# Side-chain edits at the interface of an antibody Fv with ClpS

Target, the ATP-dependent Clp protease adapter protein ClpS of Desulfotalea psychrophila: MTEDKQQSDSATIDDIETREPPMYRVLIHNDDYTSMDFVVAILMQIFSKTEAVAEEIMLTVHSSEVGVAGLYTHEIAETKVAIVHQLAEQNEFPLRCSLEKE

Starting Fv: VH: QITLKESGPTLVKPTQTLTLTCTFSGFSESISGLSVSWIRQPPGKALEWLALIFSKDSKRNNPSLKSRLTVTKDTSKNQVVLTMTNMDPVDTATYYCARVAKGRRIDYWGQGTLVTVSS VL: DIQMTQSPSSLSTSVGDRVTITCRASQGILKDLAWYQQKPGKAPKLLIYEASTLQSGVASRFSGSGSGTDFTFTISSLQPEDVATYFCQQSLWSPATFGQGTKLEIK

Structure prediction before any mutation:
């Protein structure tokens, strides 16, 4: 097994070694109760948006029922969703996030 | 004309359970699509939020009173009902029901009902 | 809990005067602040939300400004019907909390 499939290994090695893991969009959903500024605060604190960008995303959530908070690997996206839901619950807002594979 | 009206007892003895009913009239939409809150104001003191029932029927109670409060909707009667157990003289207040808009903004208030708790 | 501190606690002034009431939050609340008017024996009425947005049907002499922790409510020209207690509300952070009120009277 000394000449193990160099063609096979070199082609798949480049693909494997340079391939990024699957990425996920974190979606923020509109509701009839959550304050617009709570959405801005979430986007700044959890998704590291500037205030101006957070306000733009918040307006999109308000007008289009959903906005994209960011793009992350699956584990990071799940963690951010969980943190948002924990903060929303602590502040008695029904705000929900979800994941969407890119 | 949209109106909200609180009804229930005006005098309650300590340890008794208070039940207040909020009746909605003049709405073009069912109360099932409304978010409704109960708020009280002790004489001479600030308003205090008590409970909220969302348009989709999930509920939130003020944590300091959580175990004492129950809020329900009766859509067939256009009513929201607050139950508060183990009343005490410190609970003497004017009780309001209110429609809640986005951001906890209260855009329609009932006229309020004074509930006195005394032996 | 976020404390909302209003100043002054009471105010007596003349018809036509400019009235200014301030509200300070103990923590930042962005612009998530509402102003209410409560006349004696009546339910409160929403005047302003989101710090500066006038509620529909409210007279234009009422205005609000501010963000973060410091907020101002103004009546540009006091009218006799404006005798009331005015209070602010924050609702960004739970629990939603109200200011103690400012009682406004006419001399």
């Amino acid at each position: 097994m000394t000449e193990d499939k160099q063609q096979s290994d070199s082609a798949t090695i480049d693909d494997i070694e340079t391939r990024e893991p699957p990425m996920y969009r974190v979606l923020i959903h509109n509701d009839d109760y959550t304050s617009m500024d709570f959405v801005v605060a979430i986007l700044m604190q959890i998704f590291s948006k500037t205030e101006a960008v957070a306000e733009e995303i918040m307006l999109t959530v308000h007008s289009s029922e959903v906005g994209v908070a960011g793009l992350y690997t699956h584990e990071i996206a799940e963690t951010k969703v969980a943190i948002v839901h924990q903060l929303a619950e602590q502040n008695e807002f029904p705000l929900r996030c979800s994941l969407e594979k890119e | 004309q949209i109106t909200l009206k609180e009804s229930g007892p005006t005098l309650v003895k300590p340890t008794q359970t208070l039940t207040l009913t909020c009746t909605f009239s003049g709405f073009s939409e069912s109360i099932s699509g409304l978010s409704v809150s109960w708020i009280r104001q002790p004489p001479g003191k600030a308003l205090e939020w008590l409970a909220l029932i969302f348009s989709k029927d999930s509920k939130r109670n003020n944590p300091s009173l959580k175990s004492r409060l129950t809020v329900t909707k009766d859509t067939s009667k256009n009513q929201v009902v607050l139950t508060m157990t183990n009343m005490d003289p410190v609970d003497t207040a004017t009780y309001y029901c209110a429609r809640v808009a986005k951001g906890r903004r209260i855009d329609y208030w009932g006229q309020g009902t004074l509930v006195t708790v005394s032996s | 809990d976020i404390q909302m501190t209003q100043s002054p606690s009471s105010l007596s002034t003349s018809v036509g005067d400019r009235v200014t009431i301030t509200c300070r939050a103990s923590q930042g609340i962005l612009k998530d602040l509402a102003w209410y008017q409560q006349k004696p024996g009546k339910a409160p009425k929403l005047l302003i939300y989101e710090a500066s947005t006038l509620q529909s049907g409210v007279a234009s002499r009422f205005s609000g400004s501010g963000s973060g922790t410091d907020f101002t409510f103004t009546i540009s020209s006091l009218q006799p019907e404006d005798v009331a207690t005015y209070f602010c509300q924050q609702s960004l952070w739970s629990p939603a909390t109200f200011g103690q009120g400012t009682k406004l009277e006419i001399k």

The site comprised two stretches of ClpS. One ran from the Asn30–Ser35 loop into a helix bearing Asp37, Phe38, Val40 and Ala41; the other ran from a helix ending in Glu89–Asn91 into a loop bearing Glu92 and Phe93. Target residues are unprefixed, while H: and L: mark the binder's heavy and light chains, each numbered sequentially.

All structures and binding effects described here were computed, and none was measured. Each candidate was made from, and compared with, the best design so far, termed the template.

## Contacts along the Asn30–Ala41 stretch

With tyrosine in place of L:Asp32, in CDR-L1, predicted binding suffered greatly. The aspartate had hydrogen-bonded to Ser35 and, through its backbone, to Asp37. The candidate could not be placed reliably on the target, suggesting that a large ring did not suit this polar spot at the start of the helix.

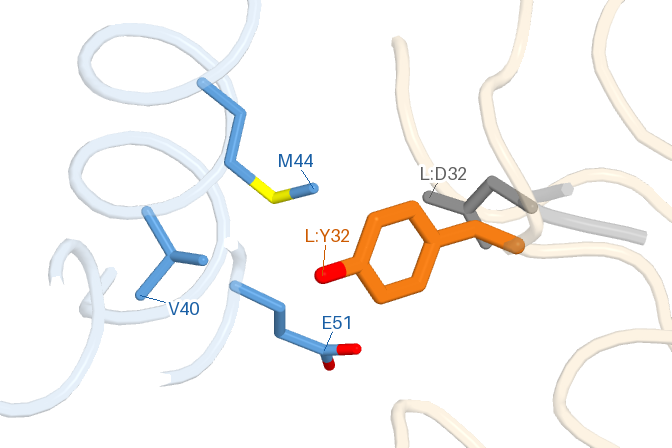
Tyrosine in place of L:Asp32 with Val40, Met44 and Glu51, the template overlaid on the new pose (old side chain gray, new orange, target residues blue). Only one of the repeated predictions is pictured each time, with dashes for its possible hydrogen bonds; a bond that most other predictions lack is treated as absent in the text.

When histidine was introduced in place of H:Lys102, in CDR-H3, modelled binding declined. The lysine had hydrogen-bonded to Asn30 and the Asp31 backbone while lying against Asp32, Tyr33 and His62. Histidine touched Asp31, Asp32 and Tyr33 in a different pose, without those hydrogen bonds. Being shorter and mostly uncharged, it probably matched this acidic loop less well.

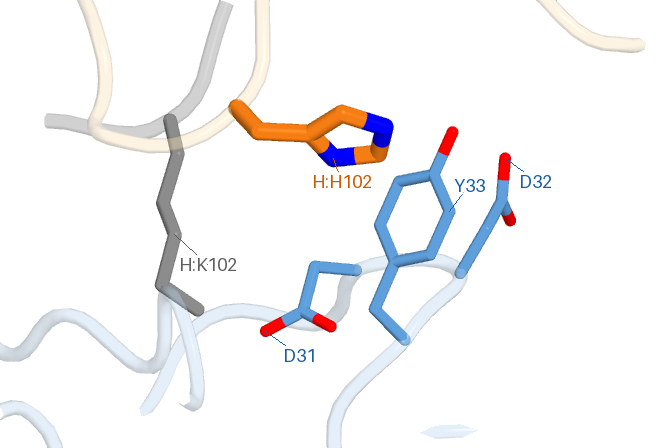
Histidine in place of H:Lys102 with Asp31, Asp32 and Tyr33, the template overlaid on the new pose.

The expected effect on affinity of isoleucine in place of H:Asn61, together with asparagine in place of L:Leu92, was strongly detrimental. H:Asn61 in CDR-H2 had only grazed Glu92, whereas L:Leu92 in CDR-L3 had rested on Asp37 and Phe38. No dependable pose emerged. Loss of nonpolar contact with Phe38 was a plausible cause, but the edits were not separated.

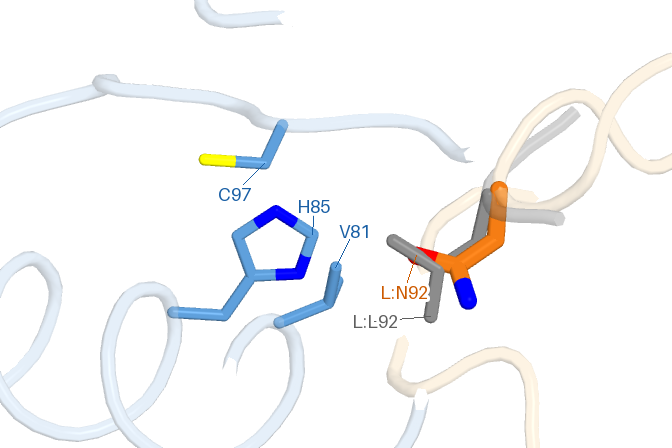
Asparagine in place of L:Leu92 with Val81, His85 and Cys97, the template overlaid on the new pose.

The binder was next altered by leucines in place of H:Phe54 and H:Lys102 and asparagine in place of L:Leu30, and its predicted grip was greatly loosened. H:Phe54 in CDR-H2 had contacted Tyr33 and Pro94, and L:Leu30 in CDR-L1 had covered Asp37, Val40 and Ala41. The edits removed a ring, the lysine's amine and a hydrophobic side chain at once; with the resulting pose uncertain, none could be singled out.

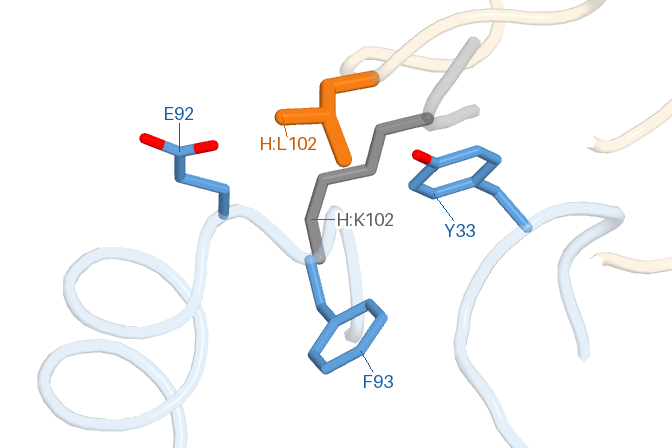
Leucine in place of H:Lys102 with Tyr33, Glu92 and Phe93, the template overlaid on the new pose.

## Basic residues facing Glu92

Leucine in place of H:Arg60, in CDR-H2, was predicted to disfavor complex formation severely. The arginine had lain against Glu92, and the candidate gave no trustworthy binding geometry. A long, positive side chain presumably complemented this acidic patch in a way that leucine could not.

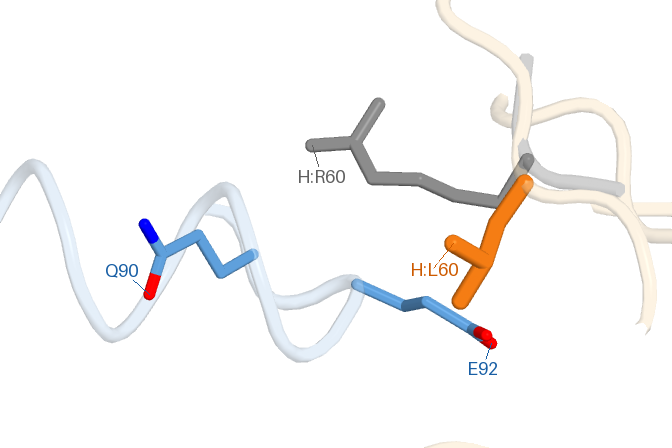
Leucine in place of H:Arg60 with Gln90 and Glu92, the template overlaid on the new pose.

The candidate with lysine in place of H:Arg104, in CDR-H3, was computed to bind slightly more strongly and became the template. Lysine kept the arginine's hydrogen bond to the Asn91 backbone and its contact with Phe93, but exchanged contact with Tyr33 for packing and a salt bridge with Glu92. That charge pair may explain the small gain. Elsewhere, H:Arg60 reached Glu89, and H:Lys102 left His62 and gained a hydrogen bond to the Thr34 backbone.

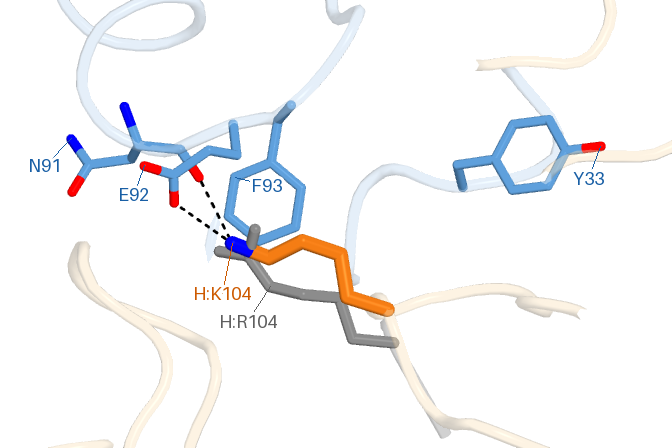
Lysine in place of H:Arg104 with Tyr33, Asn91, Glu92 and Phe93.

## The heavy-chain surface around Tyr33

With isoleucine in place of H:Ser35, glutamine in place of H:Lys59 and leucine in place of H:Ile106, predicted binding improved, and all three edits were carried forward. The CDR-H1 serine had both touched and hydrogen-bonded to Tyr33; isoleucine offered packing alone. The other two positions, in CDR-H2 and CDR-H3, had no persistent target contact before or after. H:Leu52 gained contact with Glu92, while packing lapsed between H:Phe54 and Pro94, H:Arg60 and Glu89, and H:Lys104 and Glu92. More nonpolar surface against the tyrosine ring may have helped, although no edit was made alone.

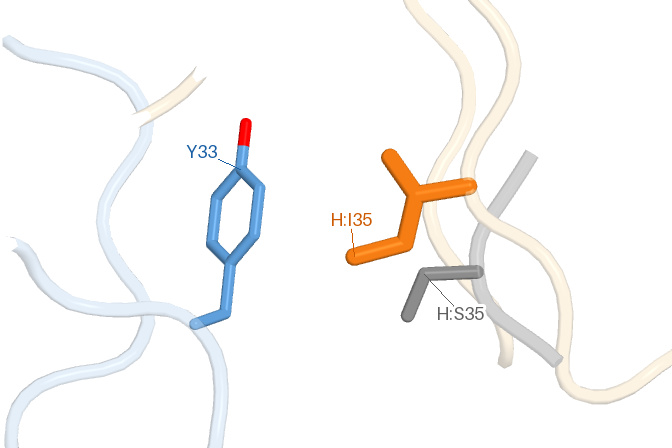
Isoleucine in place of H:Ser35 with Tyr33.

When leucine was introduced in place of H:Ile35, modelled binding declined sharply. Leucine still met Tyr33, and H:Lys102 gained packing against Thr34, but H:Leu52 shifted from Glu92 to Tyr33, H:Arg60 lost a salt bridge with Glu89, and L:Trp93 left Phe38. L:Asp32 also came close to the like-charged Asp37. Because these side chains are isomers, their different branching probably disturbed the seating of the whole Fv.

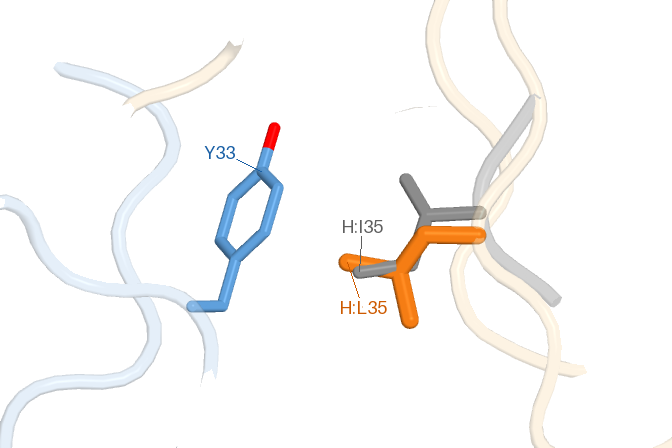
Leucine in place of H:Ile35 with Tyr33.

## The light-chain loops and their heavy-chain partners

Serine in place of H:Gly33, with glycine in place of L:Ser91, left predicted complex formation essentially unaffected, and the template was retained. The former position, in CDR-H1, made no lasting contact with either residue, and the latter, in CDR-L3, only brushed Phe93 throughout. New contacts of H:Phe54 with Pro94, H:Lys102 with Met36 and H:Lys104 with Glu92 brought no evident advantage.

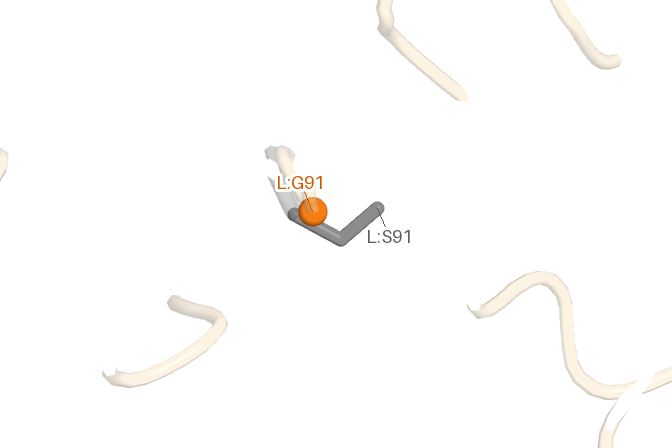
Glycine in place of L:Ser91, with no target residue near enough to draw.

The candidate with valine in place of H:Ile35, asparagine in place of L:Lys31 and histidine in place of L:Leu92 was computed to bind far less strongly than the template. The old residues had supplied, respectively, packing against Tyr33, a backbone hydrogen bond to Asp37, and packing against Asp37 and Phe38. The new arrangement was too uncertain to interpret, and the loss could not be apportioned.

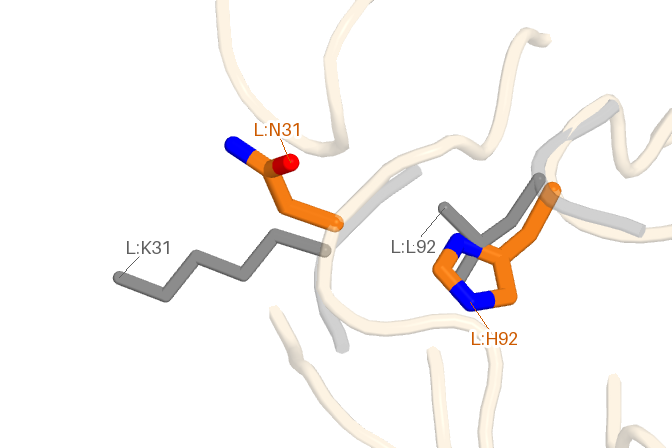
Histidine in place of L:Leu92 and asparagine in place of L:Lys31, the template overlaid on the new pose.

The expected effect of threonine in place of H:Gly103, with tryptophan in place of L:Ser91, was highly detrimental to affinity. The CDR-H3 glycine had formed a backbone-to-backbone hydrogen bond with Tyr33, and the serine had sat at the edge of Phe93. No reliable complex was obtained. Both edits added bulk, so crowding at either position might have been responsible.

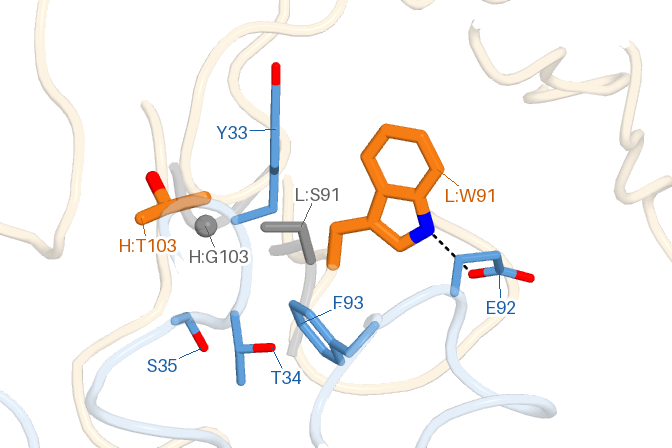
Threonine in place of H:Gly103 and tryptophan in place of L:Ser91 with Tyr33, Thr34, Ser35, Glu92 and Phe93.

The binder was then altered solely by asparagine in place of L:Lys31, in CDR-L1, which greatly loosened its predicted grip. The pose was again unresolved, so this edit could have accounted for the earlier triple candidate containing it. The contacts did not explain the result, since the lysine had bonded to Asp37 through its backbone. Its charge may have offset the neighboring L:Asp32 and Asp37.

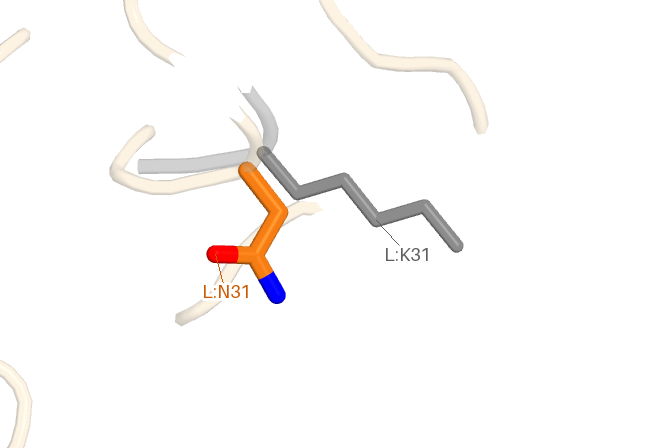
Asparagine in place of L:Lys31, the template overlaid on the new pose.

## The CDR-H2 edge

With serine in place of H:Gly33, threonine in place of H:Phe54 and glycine in place of L:Ser91, predicted binding was about the same, and the template stayed. The phenylalanine's contacts with Tyr33 and Glu92 disappeared, as did that of framework residue H:Trp49 with Glu92, while the other two edits behaved as before. The ring therefore appeared dispensable.

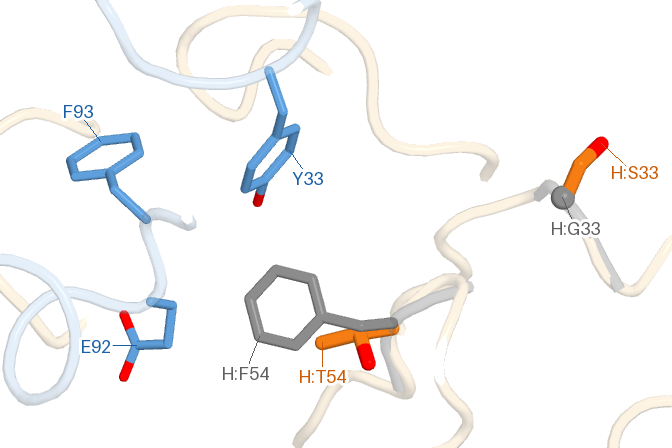
Threonine in place of H:Phe54 and serine in place of H:Gly33 with Tyr33, Glu92 and Phe93.

When threonine in place of H:Phe54 was introduced with aspartate in place of H:Lys56, modelled binding improved slightly, and both edits were kept. Threonine again gave up the ring's contacts, position 56 had no stable target contact in either form, and H:Arg60 regained packing against Glu89. The benefit may have been indirect, through the conformation of CDR-H2; neither edit was tested alone.

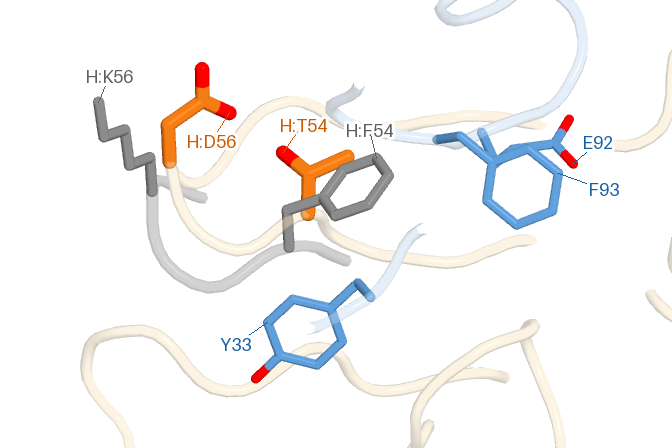
Threonine in place of H:Phe54 and aspartate in place of H:Lys56 with Tyr33, Glu92 and Phe93.

## The whole interface

This last candidate was the best overall, with a confidently modelled interface and far better predicted binding than the starting Fv. Its new residues were H:Ile35, H:Thr54, H:Asp56, H:Gln59, H:Lys104 and H:Leu106; the light chain was unchanged.

Final Fv: VH: QITLKESGPTLVKPTQTLTLTCTFSGFSESISGLIVSWIRQPPGKALEWLALITSDDSQRNNPSLKSRLTVTKDTSKNQVVLTMTNMDPVDTATYYCARVAKGKRLDYWGQGTLVTVSS VL: DIQMTQSPSSLSTSVGDRVTITCRASQGILKDLAWYQQKPGKAPKLLIYEASTLQSGVASRFSGSGSGTDFTFTISSLQPEDVATYFCQQSLWSPATFGQGTKLEIK

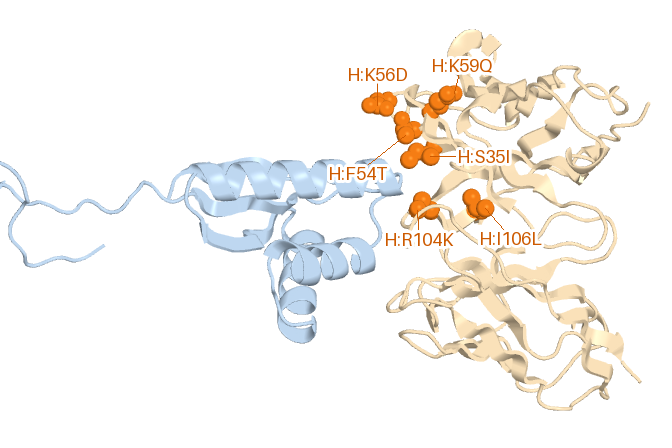
The final complex, with ClpS pale blue, the binder pale orange and side chains differing from the start as orange spheres.

The predictions favored long, basic side chains facing the acidic patches of ClpS: H:Lys102 at the Asp31–Thr34 loop, H:Arg60 at Glu89 and Glu92, and H:Lys104, narrowly preferred to arginine, at Glu92. Tyr33 was best met by isoleucine at heavy-chain position 35 and the backbone of H:Gly103. Around Ser35 and the following helix, the favored design kept L:Lys31 and the small, polar L:Asp32, with hydrophobic cover from L:Leu30, L:Leu92 and L:Trp93, while L:Ser94 hydrogen-bonded to Asn91 and Glu92; those last four were not tested individually.

The predictions argued against removing the positive charges of H:Arg60, H:Lys102 or L:Lys31, against tyrosine in place of L:Asp32 or leucine in place of H:Ile35, and against enlarging H:Gly103 and L:Ser91 together.